Reshaping a minibinder for a tick peptidase

The binder covered a mostly helical surface of a peptidase M13 C-terminal domain-containing protein from the tick Rhipicephalus sanguineus. Leucines and aromatic rings filled the middle of this patch, with charged residues and loops around the rim. Every structure and binding effect described here was computed, not measured.

Target sequence: MSAVTGLGSLFDVQSGAVHEWWGPDTRDAYANFSICLAQQYNASLSGLFVSSQYGTLTAESNVRDNAAVAFLSNMYTRHLKERGIKGNFVLANLPNVTAQQLFYTSYAMGFCENSNEGYAQRHVRTSTVALTHHRVNIPLANSDGFGDAFRCLRGTPMNPNVKCKFWRFQ

Starting binder, 67 residues: DDDIDDFLDALLKLDADDNPLDGIIDLIQLAIQFVMEAFDDDDDDEIEEIAEKAIDFVLDALEKYEQ

Here is the predicted structure of the unmutated complex.
Amino acid sequence: MSAVTGLGSLFDVQSGAVHEWWGPDTRDAYANFSICLAQQYNASLSGLFVSSQYGTLTAESNVRDNAAVAFLSNMYTRHLKERGIKGNFVLANLPNVTAQQLFYTSYAMGFCENSNEGYAQRHVRTSTVALTHHRVNIPLANSDGFGDAFRCLRGTPMNPNVKCKFWRFQ
Amino acid sequence: DDDIDDFLDALLKLDADDNPLDGIIDLIQLAIQFVMEAFDDDDDDEIEEIAEKAIDFVLDALEKYEQ
């Protein structure tokens, strides 16, 4: 009963090379996605936090976050339509939230962190996991569904013109 | 196992909770975690199967909530 726990982290803890059994096309797709994300994550740093290695140190975590959001949001939206589930509902204790908005909100709610500037500076230089707000905002910005669900204008920070796309659902 | 137990607890919470929205949020977060952990497998069909099962649980919960 542990098929889901920890297996992916075992394979990706060391480096991107942990997936040496992949075929060359999958390795190239992974590398291209990882490089695109590294540029996005590096570009999200400013001021005293700037590090050219940040997006590379976090690359495996970045790929996991962005791939999971892209893959699941696509499936979620497709299956909503197939079942005929309405996109909108009214909750007694909450404002109107669509089912698509609920998916992205639920993702964001999984990330809760209190941090100070000193911790953030050390984190950027040493950690293999990105800053919490980048783990939320960057995968959402790469998802066309997020921009559609929240009506973000194309070209704004949360719906950029250039997006890093997961290779399975291009 | 802890991930399976968490999934079952979320289902029981939906059945017993006065606020089913919290249970649906938990299920979506678990689905994301399952796919993240399965992502590095060689078998793309396995990742898709896990995702479909997780999505089916979430959508079953949403249908109950809408009624």
């Amino acid at each position: 009963m542990s098929a889901v726990t920890g297996l992916g982290s075992l394979f990706d803890v060391q480096s991107g090379a942990v997936h040496e059994w992949w075929g060359p096309d999958t390795r190239d797709a992974y590398a291209n996605f990882s490089i695109c994300l590294a540029q996005q994550y590096n570009a999200s740093l400013s001021g005293l936090f700037v590090s050219s290695q940040y997006g590379t140190l976090t690359a495996e975590s970045n790929v996991r976050d962005n791939a999971a959001v892209a893959f699941l949001s696509n499936m979620y939206t497709r299956h909503l339509k197939e079942r005929g589930i309405k996109g909108n509902f009214v909750l007694a204790n909450l404002p109107n939230v669509t089912a698509q908005q609920l998916f992205y909100t639920s993702y964001a709610m999984g990330f809760c962190e209190n941090s100070n500037e000193g911790y953030a500076q050390r984190h950027v230089r040493t950690s293999t996991v990105a800053l919490t707000h980048h783990r939320v905002n960057i995968p959402l910005a790469n998802s066309d569904g997020f921009g559609d669900a929240f009506r973000c204008l194309r070209g704004t920070p949360m719906n950029p013109n250039v997006k890093c796309k997961f290779w399975r659902f291009q | 196992d802890d991930d399976i137990d968490d999934f079952l607890d979320a289902l029981l919470k939906l059945d017993a909770d006065d606020n089913p929205l919290d249970g649906i949020i938990d299920l979506i977060q678990l689905a994301i975690q399952f796919v993240m952990e399965a992502f590095d497998d060689d078998d793309d069909d396995e990742i898709e199967e896990i995702a479909e099962k997780a999505i089916d649980f979430v959508l079953d919960a949403l249908e109950k909530y809408e009624q």

The binder met this surface mainly through its second and third helices. Each design was built on and compared with the reference, meaning the best design so far.

1. For the Q29E/I32M variant, predicted affinity fell sharply. In the second helix, Gln29 had hydrogen-bonded to the backbone of target Ser106, while Ile32 lay against target Leu72, Phe103 and Tyr107. The variant could not be placed reliably, but glutamate cannot donate a hydrogen bond as glutamine does, which may have mattered.

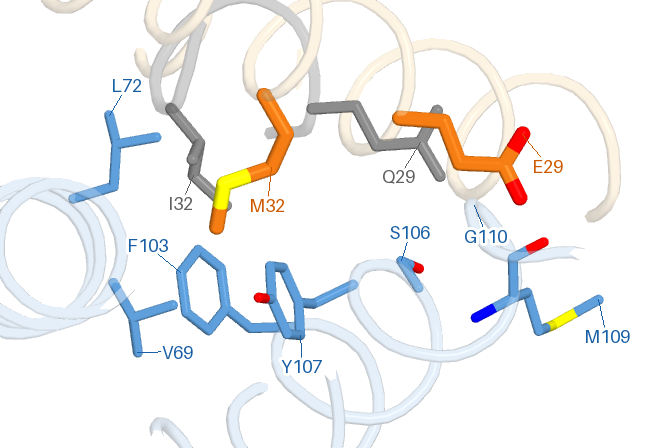
Q29E/I32M near target Leu72, Phe103, Ser106 and Tyr107, with old side chains gray, new ones orange and target residues blue. Dashes in these pictures mark polar contacts in a single prediction; only those that persist from model to model count as bonds in the text.

2. I32V/L62Y appeared to leave predicted binding about the same. The smaller Val32 lost target Phe103. In the third helix, Tyr62 kept leucine's contacts with target Tyr76 and Phe89, added a hydrogen bond to Tyr76 and reached Ala99 and Leu102. Gain and loss may have cancelled, and the start remained the reference.

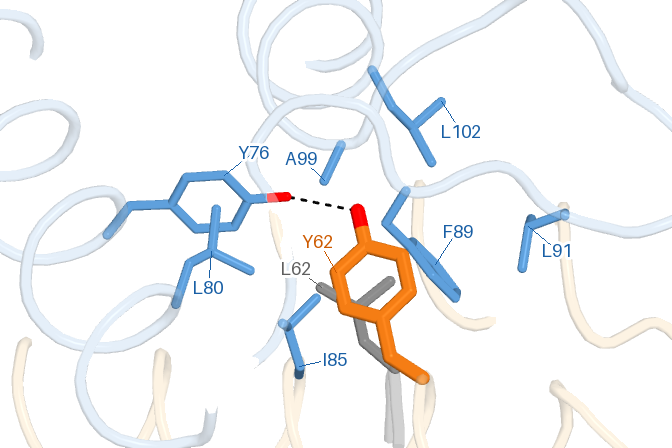
L62Y among target Tyr76, Phe89, Ala99 and Leu102.

3. M36L/D60E was expected to come out behind the reference. Met36 had rested on target Arg64, Asp65 and Ala68, and Asp60, in the third helix, had formed a salt bridge with target Arg83. Both changes were conservative, and without a dependable model of the complex the loss went unexplained.

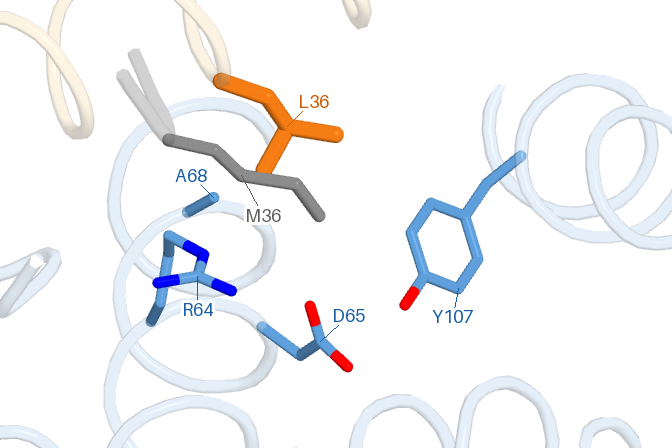
M36L beside target Arg64, Asp65 and Ala68.

4. The L59Q/D60A variant was, in the modelling, a much weaker binder, with no trustworthy placement. Leu59 had nestled among target Tyr76, His79, Leu80, Arg83 and Ile85. Putting a polar amide in that largely greasy niche could have been costly, as could removing Asp60's charge beside target Arg83.

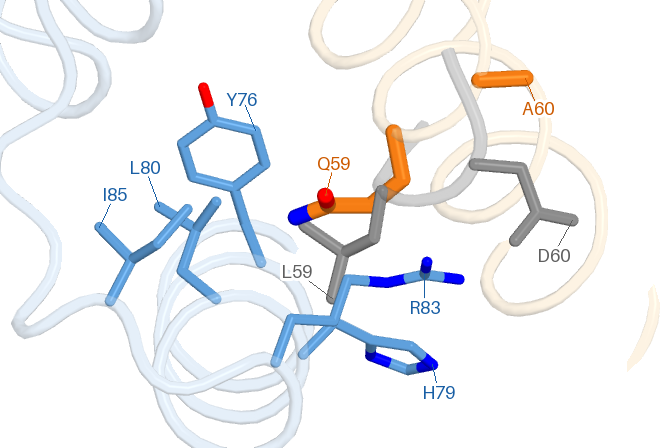
L59Q/D60A near target Tyr76, His79, Leu80 and Arg83.

5. With L59A/L62F, predicted affinity dropped. Ala59 retained only target Arg83, while Phe62 added target Leu80, Ala99 and Leu102 to leucine's contacts. The binder shifted, and its Ile32 lost target Phe103. The larger ring apparently could not make up for the emptied niche.

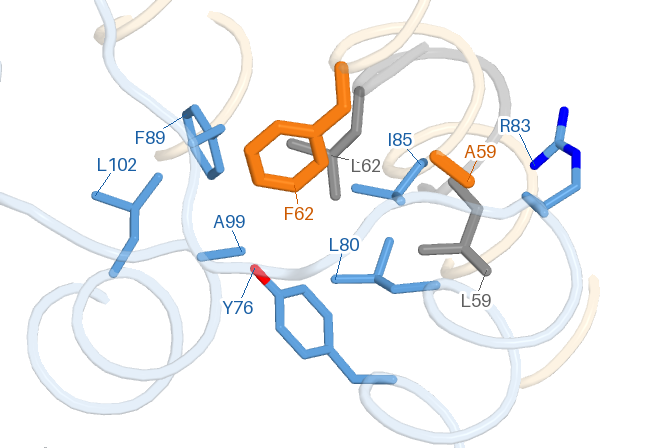
L59A/L62F among target Tyr76, Leu80, Arg83 and Phe89.

6. L21M/A51F appeared to impair predicted binding severely. Leu21, in the second helix, had met target Leu91, Leu94 and Leu102, and Ala51, in the third, had sat against target Phe71 and Met75. No convincing complex emerged. A ring may not have fitted in alanine's space, though the methionine could also have contributed.

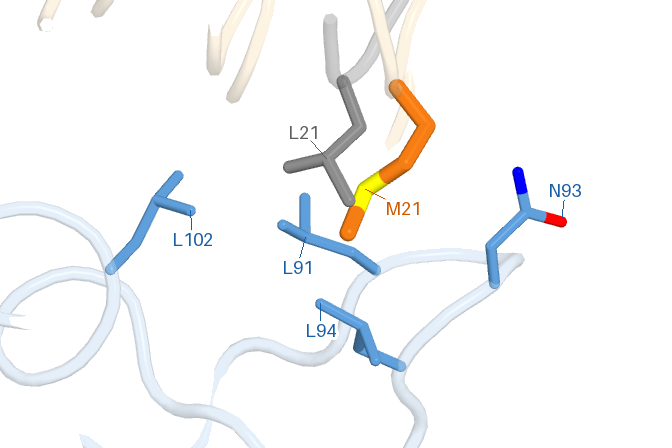
L21M near target Leu91, Leu94 and Leu102.

7. I32F/M36I was expected to come out far ahead, and it became the reference. Phe32 kept target Leu72, Phe103 and Tyr107 and extended to Ala68 and Val69, while Ile36 kept methionine's partners. The ring plausibly filled this hydrophobic pocket better, but the binder also shifted, and neither change was tried alone.

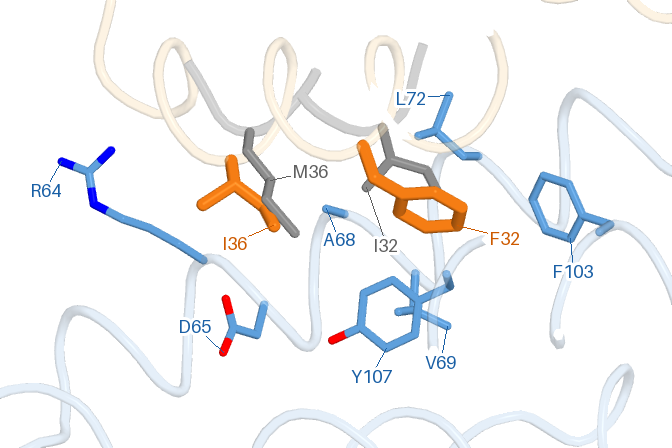
I32F/M36I against target Arg64, Ala68, Val69, Leu72, Phe103 and Tyr107.

8. Modelled with the target, V35Y/E48Y seemed about as strong a binder as the reference and was not kept. At 35, in the second helix, tyrosine traded target Leu72 for Ala67, keeping Ala68 and Phe71. At 48, in the third, it added target Met75 to Phe71. The shifted binder seemed to exchange contacts without net benefit.

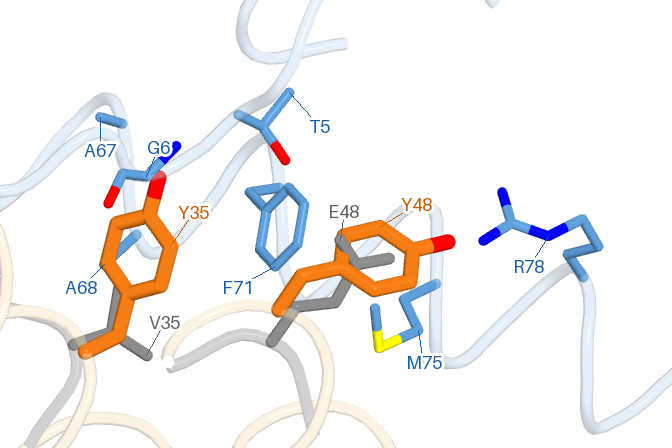
V35Y/E48Y near target Ala67, Ala68, Phe71 and Met75.

9. For F32K/Q67F, predicted affinity declined. Lys32 left most of the pocket and formed a salt bridge with target Asp65, close to the like-charged Arg135. At the binder's tail, Phe67 still touched target Ala92 and gained a backbone hydrogen bond to Val90. These polar links probably did not repay the lost ring at 32.

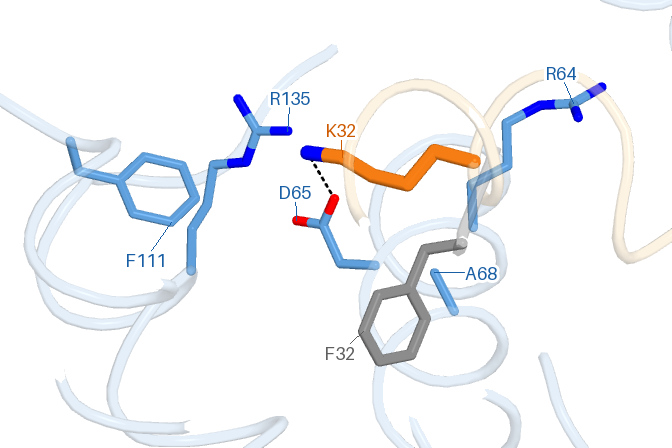
F32K near target Arg64, Asp65 and Arg135, with the old binder laid onto the new pose.

10. Q29H/Q67D appeared to weaken predicted binding. His29 still touched target Gly110 but lacked glutamine's hydrogen bond to the target Ser106 backbone, perhaps because its rigid ring could not reach. The binder's Asp67 let go of target Ala92, so either loss could have counted.

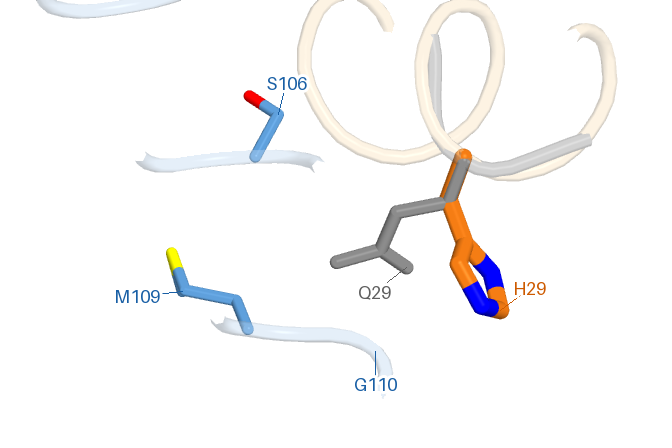
Q29H beside target Ser106, Met109 and Gly110.

11. Q29M/E37K was expected to finish far behind the reference. Met29 touched target Met109 and Gly110 but could not form the Ser106 hydrogen bond, again suggesting that this bond mattered. Binder position 37 had no lasting target contact before or after, though reversing its charge might have acted indirectly.

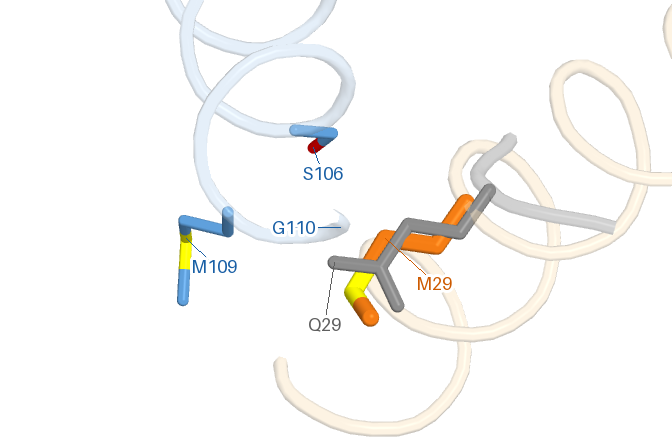
Q29M beside target Ser106, Met109 and Gly110.

12. The I36D/E63F variant was modelled as a far weaker binder and found no reliable position. Aspartate replaced Ile36's hydrophobic contact with a negative charge near target Asp65, inviting repulsion. In the third helix, Glu63 had paired with target Arg83, a salt bridge phenylalanine cannot make.

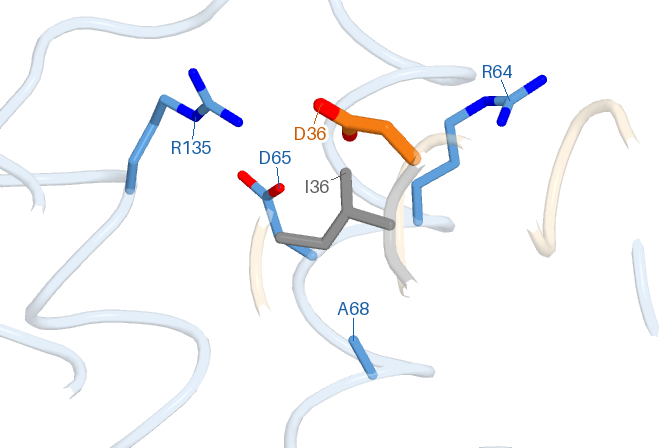
I36D near target Arg64, Asp65 and Ala68, with the variant laid onto the earlier design's pose.

13. With L59V/E66S, predicted affinity rose, making this the new reference. Val59 kept target Tyr76, His79, Leu80 and Arg83, and Ser66, in the tail, kept target Phe89. Elsewhere, binder Glu52 gained a salt bridge to target Arg78 and binder Asp56 met target His79. A compact hydrophobe may have let the third helix settle closer, though the serine's share was unknown.

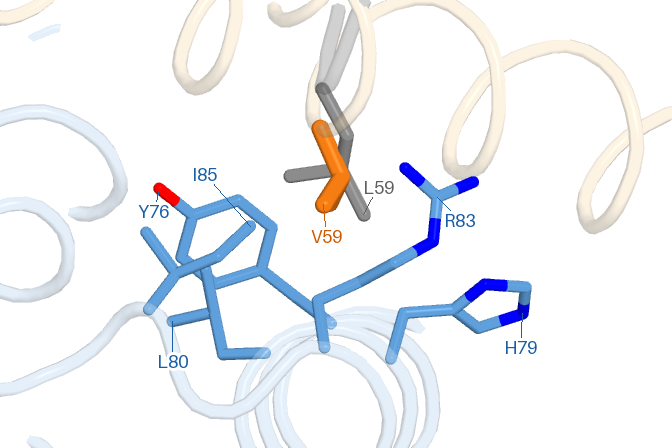
L59V among target Tyr76, His79, Leu80 and Arg83.

14. I25V/A31E appeared to damage predicted binding badly. In the second helix, Ile25 had pressed against target Leu102, Ser106 and Met109, which the shorter valine only grazed. Glu31, like the alanine before it, just brushed target Leu72. Looser packing and a charge near a greasy surface were both plausible causes.

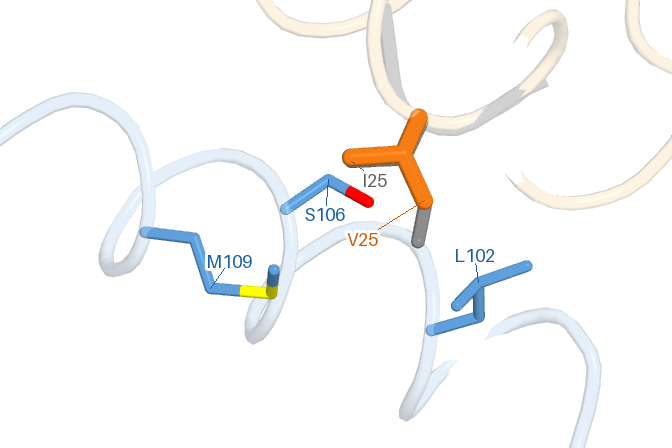
I25V facing target Leu102, Ser106 and Met109.

15. F32M/E52L was expected to fall well short of the reference. Met32 touched the same target residues as phenylalanine, though perhaps less snugly. Leu52 kept target Met75 and gained Phe71, but gave up the salt bridge to Arg78 and a hydrogen bond to His79. The binder shifted, and those polar losses may explain part of the drop.

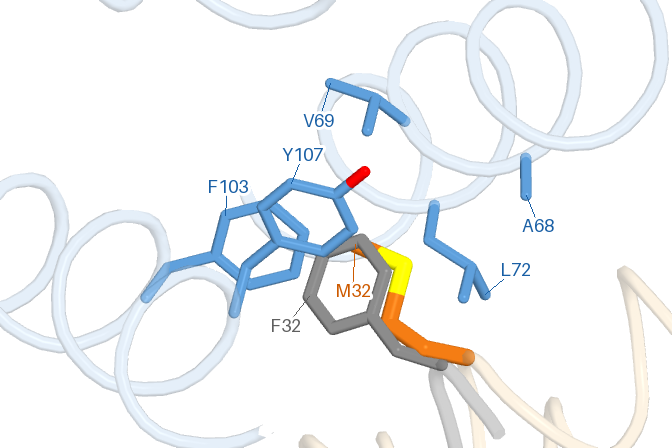
F32M among target Ala68, Val69, Leu72, Phe103 and Tyr107.

16. V35A/E63P, modelled in the complex, seemed a much weaker binder. Ala35 kept target Ala68 and Leu72 but lost Phe71. Pro63 touched target Ile85 and gave up the Arg83 salt bridge. Proline also disrupts helices, which may have contributed to the binder's shifted position.

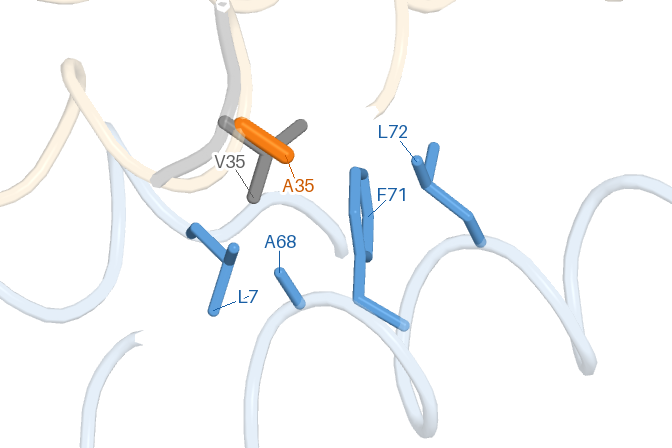
V35A near target Ala68, Phe71 and Leu72.

17. For I36N/D60W, predicted affinity went down. Asn36 hydrogen-bonded to target Asp65 and, through backbone, to Arg64, but lost isoleucine's contact with Ala68. Trp60 leaned on target Arg83 where aspartate had formed a salt bridge. Each new residue seemed a poorer match, though their effects could not be separated.

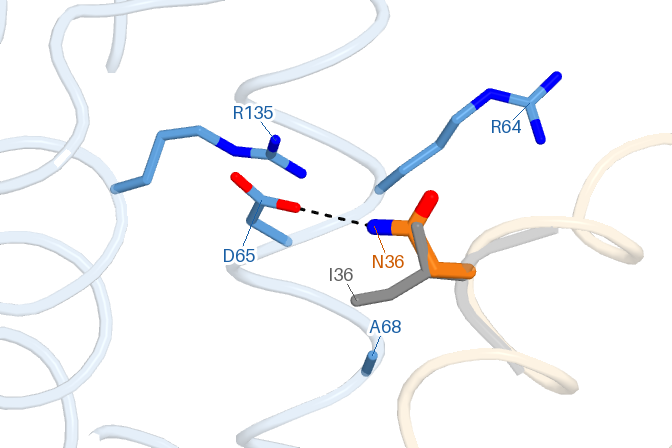
I36N beside target Arg64, Asp65 and Ala68.

18. I28N/F32W appeared to cut predicted binding steeply, leaving no credible model of the complex. Ile28, a turn before Phe32, had covered target Phe103 and Ser106. Asparagine may have been too polar there, or tryptophan too large for the neighbouring pocket.

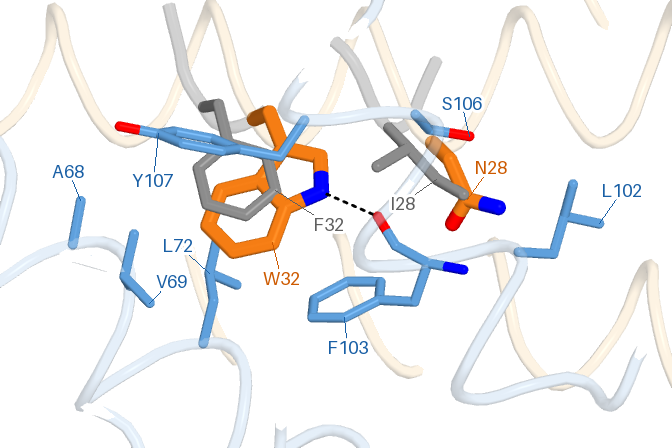
I28N/F32W near target Leu72, Phe103, Ser106 and Tyr107.

Design 13 was the best overall, carrying I32F/M36I/L59V/E66S. It had a confidently modelled interface and was predicted to bind far better than the start.

Final sequence: DDDIDDFLDALLKLDADDNPLDGIIDLIQLAFQFVIEAFDDDDDDEIEEIAEKAIDFVVDALEKYSQ

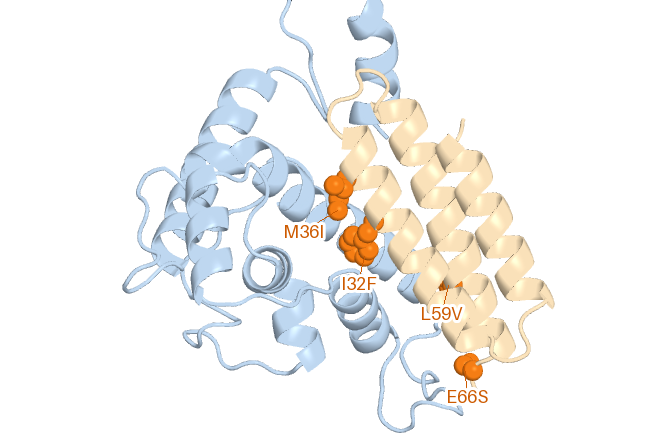
The final complex, with the target pale blue, the binder pale orange and side chains that differ from the start as orange spheres.

Since changes came in pairs, the preferences at single positions are inferences. On the binder's second helix, the predictions favored a hydrophobic stripe: phenylalanine at 32 in the pocket around target Leu72, Phe103 and Tyr107, supported by Leu21, Ile25, Ile28, Val35 and Ile36. They also favored glutamine at 29, hydrogen-bonded to the target Ser106 backbone. On the third helix, they favored a small Ala51, a compact hydrophobic Val59, and acids at 52, 60 and 63 facing target Arg78 and Arg83. Tyrosine seemed tolerated at binder positions 35, 48 and 62.

The predictions argued against polar or charged residues at binder positions 28, 32, 36 and 59, alanine at 35 or 59, valine at 25, tryptophan at 32, a ring at 51 and proline within the third helix. Overall, they favored a snug hydrophobic centre with the hydrogen bond and salt bridges at its rim left intact.